Reading an antibody interface on the tellurite resistance protein TerB, one variant at a time

The target is tellurite resistance protein TerB from Ekhidna, and the sequence used may be one domain of it. The binder is an antibody Fv, a heavy chain (H:) paired with a light chain (L:). Every structure and every outcome below was computed; nothing was measured, so whether any of these designs truly binds is unknown.

Target sequence: MKDVVKFRALIGIAQADGDFDSAEKEFIRNLAELEGLSMKELKELLQTADKTGNLVKDLDFDDKIDILTYMVKLMKIDGKVLISEIKFCEKVARGLGFEEKSIGFLSGIIEGNPTDTPNFGSIKHRMRKYIIE

Starting design: VH: DVQLQESGPSLVKPSQTLSLTCSVTGDSISSSEWSWIRKFPGNRLEYMGYVSSRGRTDYNPSLKSRISITRDTSKNQYYLDLNSVTTEDTATYYCANSSDDYWGQGTLVTVSA VL: DIVLTQSPATLSVTPGNSVSLSCRASQSLGFVLHWYQQKSHESPRLLIKYIQSRLSGIPSRFSGSGSGTDFTLSINSVETEDFGMYFCQQDLGPPYTFGGGTKLEIK

Predicted starting complex, target first:
């Protein structure tokens, strides 16, 4: 359930500027695969995105850190980071209430190894300085 | 198009305060981050500090006791004050939005008795 | 502070040859390592952002690579317009330091 709520919020942020481009959709699809969300669940979320309100209010601080952490992890898995992916992560950081520079910070402390689990305690503490609101 | 222009004195005496203005056109200074960067004789670049879109500042620790970066959103300008200068502060000073690759032309400031 | 060490300090090259410029960081940077060019009497110009992403209008002969602490700017078939200073910069945390620079000059 939290995974679904996080993906709904992410899709809502992606759509907020009126464009949900193919690169952003591909990123979200790959993130769903990394997180173990089924393609059926993802299809349902994408199909209902226009019908749901802004779900960012339903996210607690831990949820927001989790979203950003796994997005940065996804970017680093392939070893080659595209500027479009970075721009999307920065857009999501803003939508979650964090300065864009938080993405660069996370890239320095998150490993791109699929089997590694991020150290959330340290990440949460250090991310507080990037809170906009 | 975003443009940045530095202005201020080209000569400052030791122990005085170096004060520079960056005038920004084509964008509001409250929508982005803005920095000061200087180039010394010998081509070394030094990041001095920035002011964020919300007015938060962050300074190079080596300058923290001497530097102030402020802004006036109504004039769309931001400022550098560097106190107690010495001849080692002689440099070309740039205002910049490094994220979007916008730079002023640079202004040479010489610190000399 | 994160220290960026660039080498060599000066690189002499005949136009048409290829070169590599090194930047080594005192700690891992993730992907927030950028490359700037500065020609005489000009402002710095961002060439490459995020290790390998060329900015619009930057010729394809420029490429970036590296990870962790070791990064490289490569210029394939140097042209006469490429001579000048090259700086790396880290964007991981303040102060957002620059490397000492590499001067690319005609041999």
């Amino acid at each position: 359930m939290k995974d679904v709520v996080k993906f709904r919020a992410l899709i809502g942020i992606a759509q907020a500027d009126g464009d949900f481009d193919s690169a952003e959709k591909e990123f979200i699809r790959n993130l769903a695969e990394l997180e173990g969300l089924s393609m059926k669940e993802l299809k349902e979320l994408l199909q209902t995105a226009d019908k749901t309100g802004n779900l960012v209010k339903d996210l607690d601080f831990d949820d927001k850190i989790d979203i950003l952490t796994y997005m940065v992890k996804l970017m680093k898995i392939d070893g080659k980071v595209l500027i479009s992916e970075i721009k999307f992560c920065e857009k999501v950081a803003r939508g979650l209430g964090f300065e864009e520079k938080s993405i660069g910070f996370l890239s320095g402390i998150i490993e791109g190894n699929p089997t590694d689990t991020p150290n959330f305690g340290s990440i949460k503490h250090r991310m507080r300085k990037y809170i906009i609101e | 198009d975003v443009q940045l222009q530095e202005s201020g004195p080209s000569l400052v005496k030791p122990s005085q305060t170096l004060s520079l203005t960056c005038s920004v056109t084509g964008d509001s200074i409250s929508s982005s981050e803005w920095s000061w960067i200087r180039k010394f004789p010998g081509n070394r670049l030094e990041y001095m500090g920035y002011v964020s879109s919300r007015g938060r500042t962050d300074y190079n620790p080596s300058l923290k006791s001497r530097i102030s970066i402020t802004r006036d959103t109504s004039k769309n300008q931001y400022y550098l004050d560097l106190n107690s200068v010495t001849t080692e502060d002689t440099a070309t000073y740039y205002c910049a939005n490094s994220s979007d690759d916008y730079w002023g032309q640079g202004t040479l400031v010489t610190v000399s008795a | 502070d994160i220290v960026l060490t660039q080498s060599p300090a000066t690189l002499s090259v005949t136009p048409g040859n290829s070169v590599s410029l090194s930047c080594r960081a005192s700690q891992s940077l993730g992907f927030v390592l950028h490359w700037y060019q500065q020609k005489s009497h000009e402002s710095p110009r961002l060439l490459i952002k995020y290790i390998q992403s060329r900015l619009s209008g930057i010729p394809s002969r420029f490429s970036g690579s590296g990870s962790g602490t070791d990064f490289t700017l490569s210029i394939n078939s140097v042209e006469t317009e490429d001579f000048g200073m090259y700086f790396c910069q880290q964007d991981l945390g303040p102060p957002y330091t620059f490397g000492g620079g590499t001067k690319l000059e005609i041999k």

Residues are numbered sequentially along each chain. Those prefixed H: or L: belong to the binder, and those without a prefix belong to the target.

In the starting model, the two chains covered different chemistry. The heavy chain met a charged stretch: H:E33 in CDR-H1 formed a salt bridge with K101 but also sat near E99, a like charge. In CDR-H2, H:R56 paired with E99 and H:R54 lay against I132. The light chain covered a greasier surface. L:F31 in CDR-L1 rested among M75, V81, I86, I103 and S107, with L:V32 beside it on G104. L:Y50 and L:Q52 in CDR-L2 reached I83, I86, E90 and V81, while L:D91, L:L92 and L:Y96 in CDR-L3 met K101 and F105. Each variant below was built on the working design, meaning the best design up to that point.

1. The first variant carried H:R54S, in CDR-H2, where the arginine had rested against I132. The edit was predicted to be neutral, and the working design stayed as it was. The new serine came only loosely near E99 and E133. Since a small side chain did about as well, the arginine's contact with I132 probably contributed little in this setting.

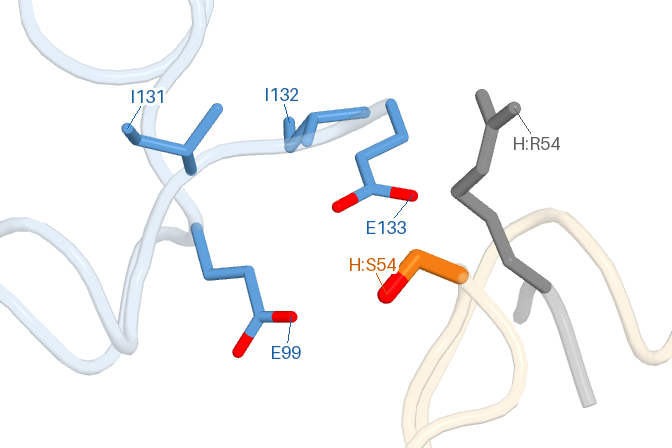
Close-up of H:R54S with target residues E99, I131, I132 and E133; the old side chain is gray, the new one orange and the target's residues blue. These views use one predicted model apiece and draw its polar contacts as dashes; the text counts only contacts that most of the models share.

2. Two edits came together here, H:E33Q and L:Y50M. H:E33 had its salt bridge with K101, and L:Y50 lay on I83 and I86 and hydrogen-bonded E90. The variant scored far below the working design, which was kept. The model gave no reliable placement, so there were no new contacts to read. Glutamine has no charge to offer K101, which may have contributed, but the pair cannot be separated.

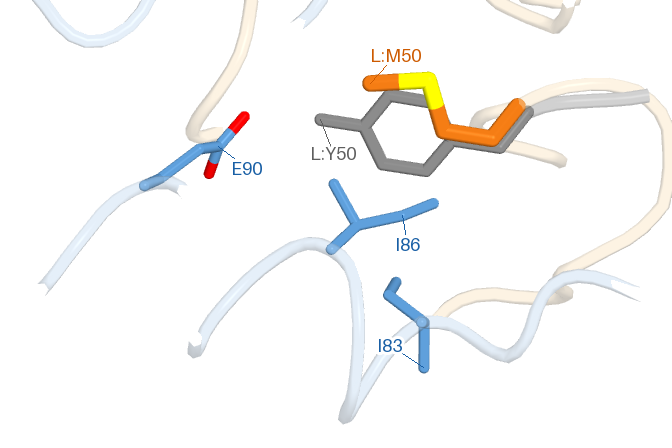
Close-up of L:Y50M with target residues I83, I86 and E90.

3. L:G30N changed a CDR-L1 glycine that had only light contact with K76, S107 and G108. Computed binding went down sharply, and the edit was not carried forward. No trustworthy arrangement emerged for the asparagine. Glycine has no side chain, so added bulk at this close-fitting spot is a possible cause.

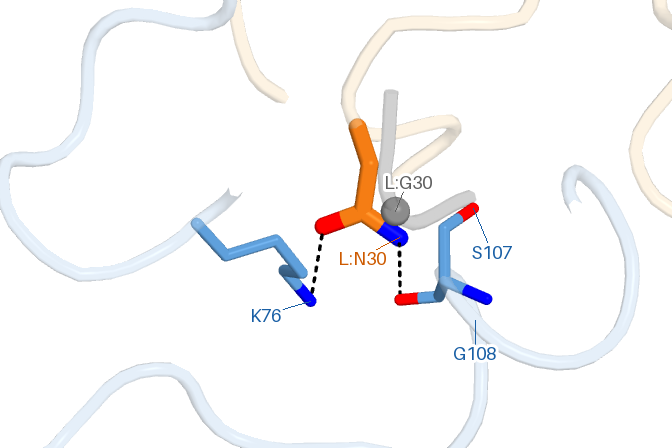
Close-up of L:G30N with target residues K76, S107 and G108.

4. This variant combined H:S99Y in CDR-H3 with L:S53N and L:R54L in CDR-L2. Beforehand, L:S53 had touched V81 and I83 only lightly, while H:S99 and L:R54 had no lasting contact with the target. The variant was predicted to bind better, and all three edits entered the working design. L:N53 now hydrogen-bonded the backbone of V81 and lay against I83, H:Y99 came loosely near E90, and L:L54 still met nothing. The asparagine's polar side chain may have helped, though no edit was tested alone.

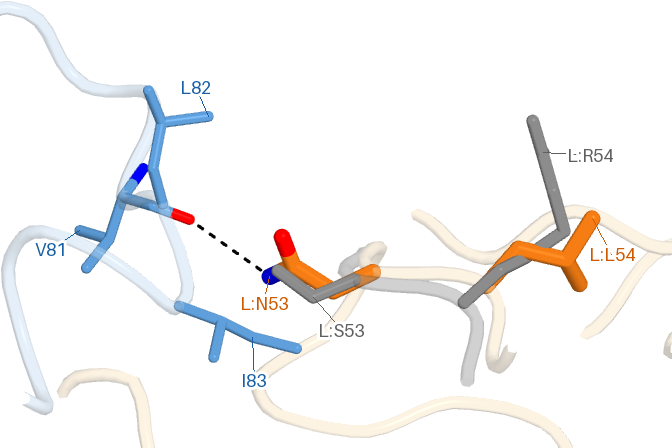
Close-up of L:S53N and L:R54L with target residues V81, L82 and I83.

5. H:E33M and L:Y50L were introduced together. In the working design H:E33 held its salt bridge with K101, and L:Y50 covered I83 and I86. The pair was predicted to be severely damaging, and the working design was unchanged. Again the model could not place the binder with confidence. Methionine cannot pair with a lysine's charge, a plausible part of the loss, but the share due to L:Y50L remains unknown.

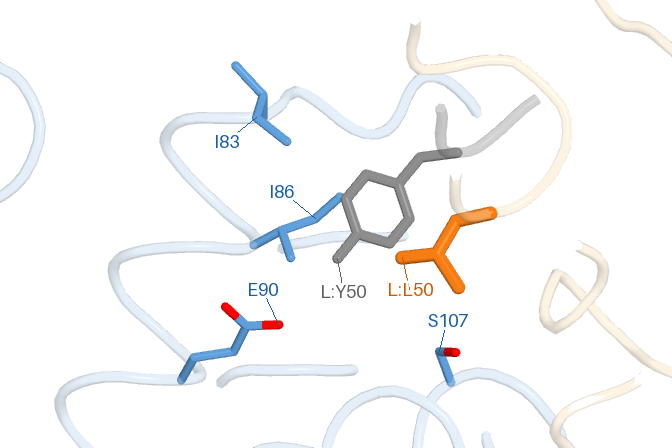
Close-up of L:Y50L with target residues I83, I86, E90 and S107.

6. H:R56W replaced the CDR-H2 arginine that formed a salt bridge with E99. The variant was predicted to bind worse, so the arginine stayed. The tryptophan made no lasting contact with the target. It is large and aromatic but uncharged, so the likeliest explanation is the lost attraction to E99.

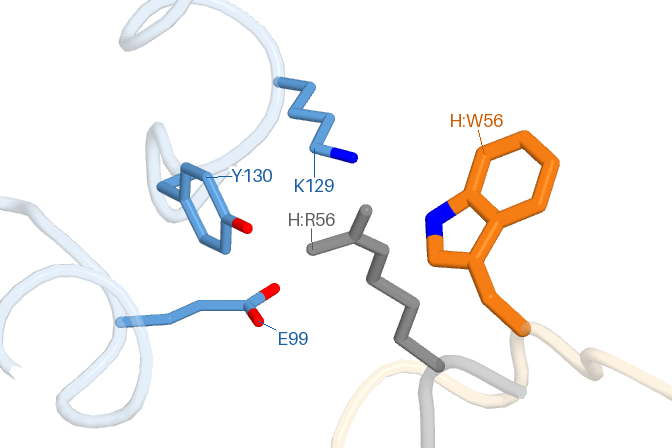
Close-up of H:R56W with target residues E99, K129 and Y130.

7. Two light-chain edits were paired, L:Q52M and L:Y96E. L:Q52 had hydrogen-bonded the backbone of V81 through its side chain, and L:Y96 had lain against K101. Together they scored below the working design and were dropped. L:M52 now rested on K80, L:E96 formed a salt bridge with K101, and L:F31 lost its contact with K76. Methionine cannot replace glutamine's hydrogen bond, and the new salt bridge evidently did not make up for the combined losses.

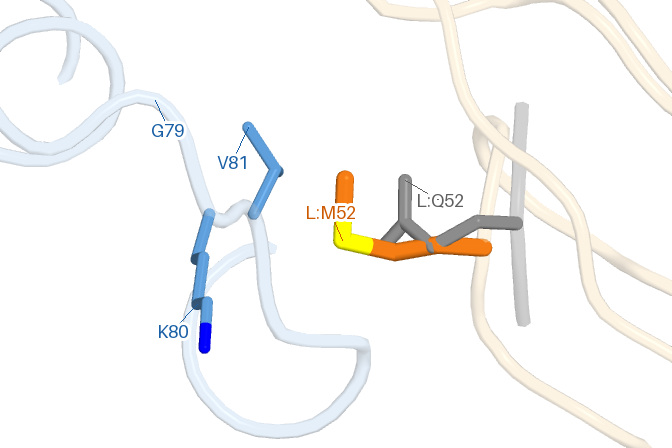
Close-up of L:Q52M with target residues G79, K80 and V81.

8. H:E33S was joined by L:Q52N. The glutamate had its salt bridge with K101, and the glutamine its hydrogen bond to the backbone of V81. Computed binding went down, and neither edit was kept. H:S33 had no lasting target contact, and L:N52 made only a slight one with V81. Asparagine is polar like glutamine but shorter, which may explain its weaker reach; the two effects remain entangled.

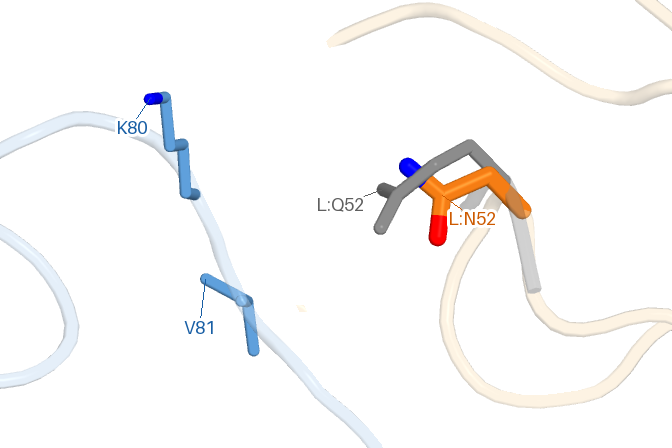
Close-up of L:Q52N with target residues K80 and V81.

9. Three edits arrived at once: H:R56K, L:L29Y and L:F31Y. H:R56 had bridged to E99, L:L29 had lightly touched S107 and G108, and L:F31 had covered M75, K76, V81, I86 and S107, also hydrogen-bonding S107 through its own backbone. The variant was predicted to be strongly deleterious, leaving the working design in place. No dependable pose was found. Lysine keeps arginine's positive charge, so charge at H:56 alone does not account for the drop, and the cause cannot be assigned.

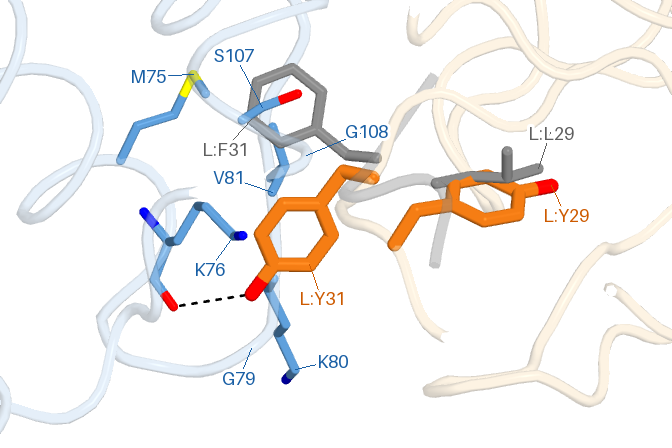
Close-up of L:F31Y and L:L29Y with target residues M75, K76, G79, K80, V81, S107 and G108.

10. H:R54T, L:G30S and L:L92F were tried as a set. H:R54 had lain against I132, L:G30 had lightly met K76, S107 and G108, and L:L92 had rested on F105. Set against the working design, this variant was predicted to bind far worse, and it was rejected. The binder's placement was not reliable enough to show any replacement contacts. Nothing in the model says which of the three mattered most.

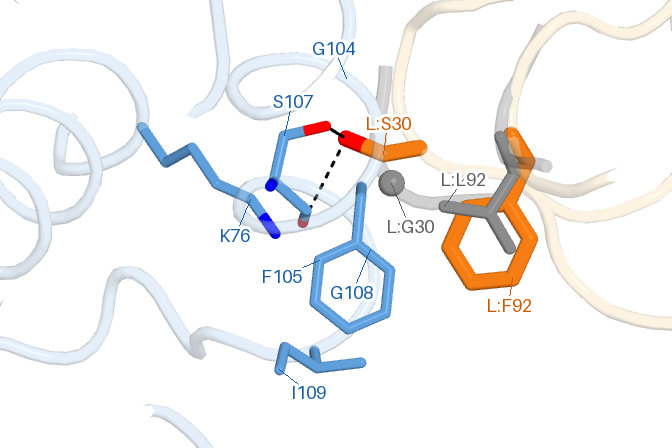
Close-up of L:L92F and L:G30S with target residues K76, G104, F105, S107, G108 and I109.

11. L:G93D placed an acidic side chain in CDR-L3, where the glycine had made no lasting contact with the target. The edit was predicted to be advantageous and joined the working design. L:D93 formed a salt bridge with K129. Elsewhere H:R54 gained a salt bridge with E99, and L:L92 now also rested on G108. The opposite charges of aspartate and lysine offer a simple likely reason.

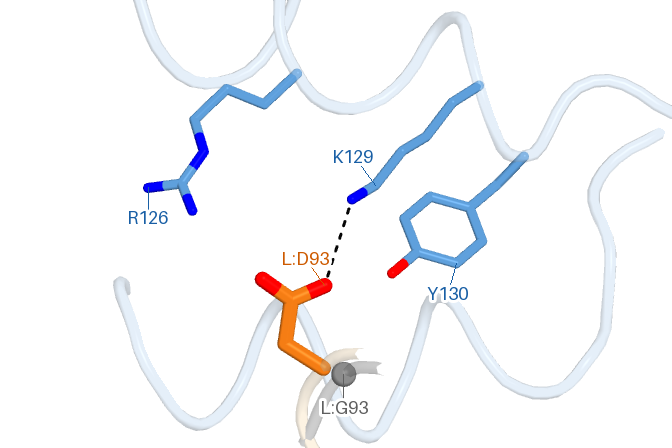
Close-up of L:G93D with target residues R126, K129 and Y130.

12. H:R54G returned to the CDR-H2 arginine, which in the working design bridged to both E99 and E100 and rested on I132. The variant scored below the working design, and the arginine was retained. H:G54 made no lasting contact, and H:E33 now sat near the like charge of E99. Glycine has no side chain to answer the two glutamates, which probably explains the loss.

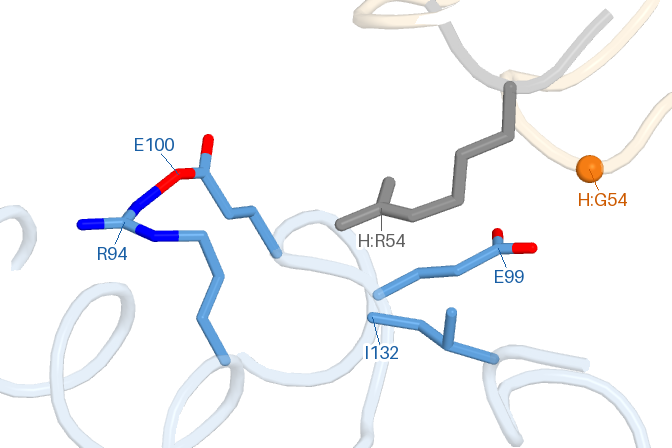
Close-up of H:R54G with target residues R94, E99, E100 and I132.

13. L:F31I was tested alone. The phenylalanine had covered M75, K76, V81, I86 and S107, with its backbone hydrogen-bonded to S107. Computed binding went down by a large margin, so L:F31 remained. The isoleucine still met V81, I86 and S107, but the contacts with M75 and K76 and the backbone hydrogen bond were gone. Also lost were H:R54's salt bridge with E99 and L:N53's contact with L82. Isoleucine is greasy too, but smaller and not aromatic, so it probably fills this site less fully.

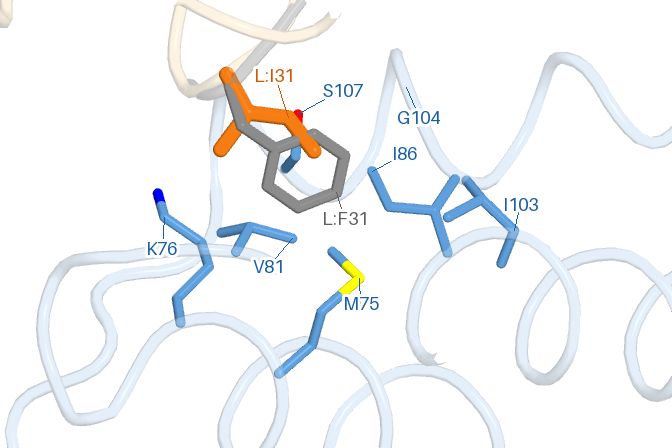
Close-up of L:F31I with target residues M75, K76, V81, I86, I103, G104 and S107.

14. L:S28L and L:V32I both fell in CDR-L1. L:S28 had only brushed G108, while L:V32 lay against G104. The pair was predicted to be very damaging and was discarded. The model offered no firm placement for either new side chain. Both replacements are bulkier than what they replaced, so crowding is possible, but the edits were not separated.

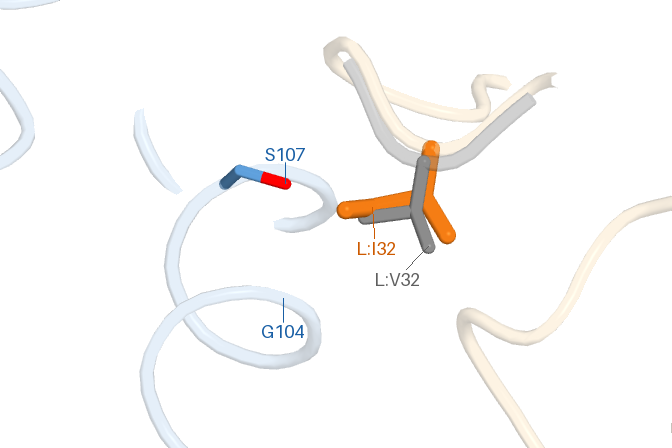
Close-up of L:V32I with target residues G104 and S107.

15. H:E33S was now made by itself, removing the glutamate that formed a salt bridge with K101. The variant was predicted to bind worse than the working design, and the glutamate was kept. H:S33 found no lasting partner, and H:R54 lost its salt bridge with E99. Serine carries no charge, so the missing attraction to K101 is the likely cause.

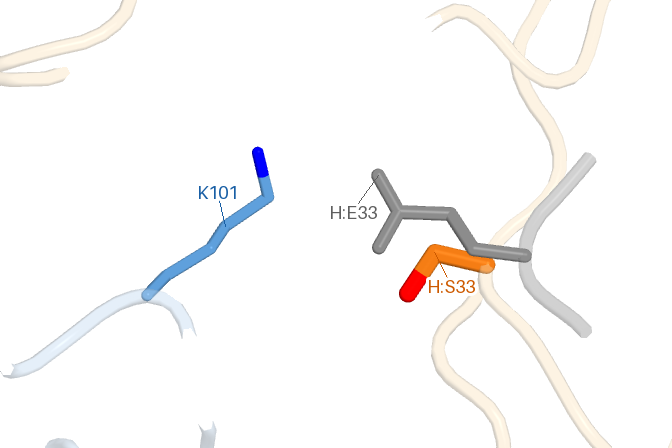
Close-up of H:E33S with target residue K101.

16. L:G30S and L:Q52S were combined. L:G30 had lightly touched K76, S107 and G108; L:Q52 had rested on K80 and hydrogen-bonded the backbone of V81. The pair was predicted to be deleterious, and the working design stood. L:S30 did gain a hydrogen bond and close contact with S107, but L:S52 reached nothing. The whole pose shifted: H:E33 moved near E99 and lay against K101, L:F31 gained G104 but lost K76 and its backbone hydrogen bond to S107, and H:R54 lost E99. Serine's short side chain probably cannot do glutamine's job at L:52.

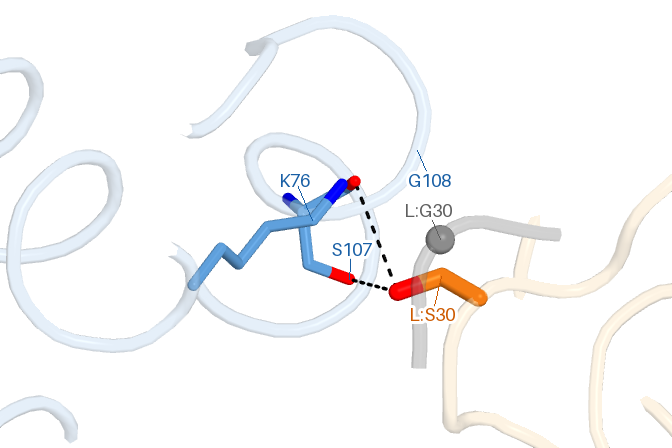
Close-up of L:G30S with target residues K76, S107 and G108.

17. H:S53I in CDR-H2 was paired with L:V32T in CDR-L1. H:S53 had no lasting target contact, and L:V32 lay against G104. The variant scored above the working design, and both edits were adopted. H:I53 still met nothing on the target, L:T32 rested on G104 just as valine had, and L:L92 lost its contact with G108. These contacts do not explain the gain, nor show which edit supplied it.

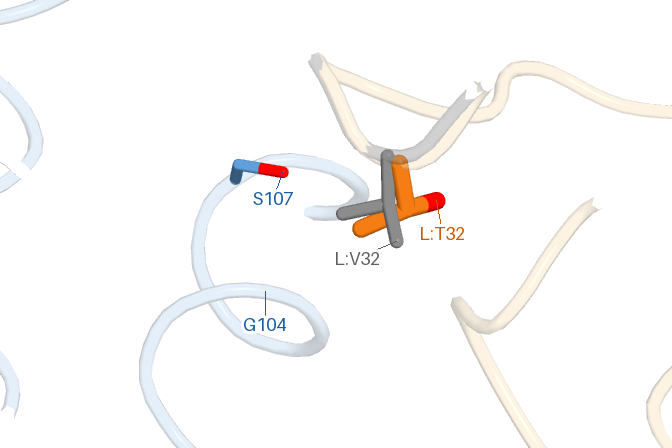
Close-up of L:V32T with target residues G104 and S107.

The last variant was therefore the best overall, and it was predicted to bind far better than the starting design. It carried six edits: H:S53I, H:S99Y, L:V32T, L:S53N, L:R54L and L:G93D.

Final design: VH: DVQLQESGPSLVKPSQTLSLTCSVTGDSISSSEWSWIRKFPGNRLEYMGYVSIRGRTDYNPSLKSRISITRDTSKNQYYLDLNSVTTEDTATYYCANSYDDYWGQGTLVTVSA VL: DIVLTQSPATLSVTPGNSVSLSCRASQSLGFTLHWYQQKSHESPRLLIKYIQNLLSGIPSRFSGSGSGTDFTLSINSVETEDFGMYFCQQDLDPPYTFGGGTKLEIK

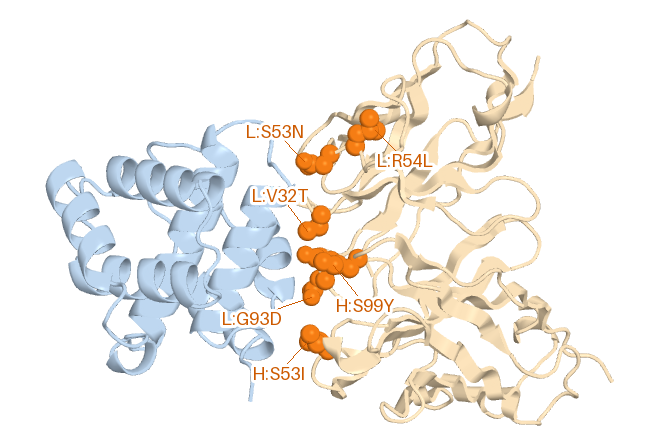
The whole final complex, with the target pale blue, the binder pale orange and the side chains that differ from the start shown as orange spheres.

What the predictions favor is a binder that matches this target's charges on one side and covers its greasy surface on the other. On the heavy chain, position 33 favors a negative charge for K101: serine alone lowered computed binding, and no variant lacking the glutamate did better. Positions 54 and 56 favor arginine facing E99 and E100. The need at 54 depended on context, since serine was neutral at first, while glycine was harmful once the arginine had formed its salt bridges. H:Y99 ended with a hydrogen bond to E90, though its own contribution was never isolated.

On the light chain, L:F31 is the clearest greasy anchor, and isoleucine was a poor substitute in the model. L:Y50 belongs to the same surface, but its replacements were only tried alongside changes at H:33, so its importance is likely rather than shown. L:Q52 seems to want a side chain long and polar enough to reach the backbone of V81; methionine, asparagine and serine all appeared in losing variants, each with a second edit. L:N53 adds similar hydrogen bonds in the final model. L:D93, tested alone, supports placing a negative charge near K129.

The predictions advise against removing charges that already have an opposite partner, and against filling L:G30, where asparagine alone was very harmful and serine appeared only in losing combinations. At L:32, threonine came with a gain and isoleucine with a large loss, both in company, so a small side chain there is a reasonable but unproven choice.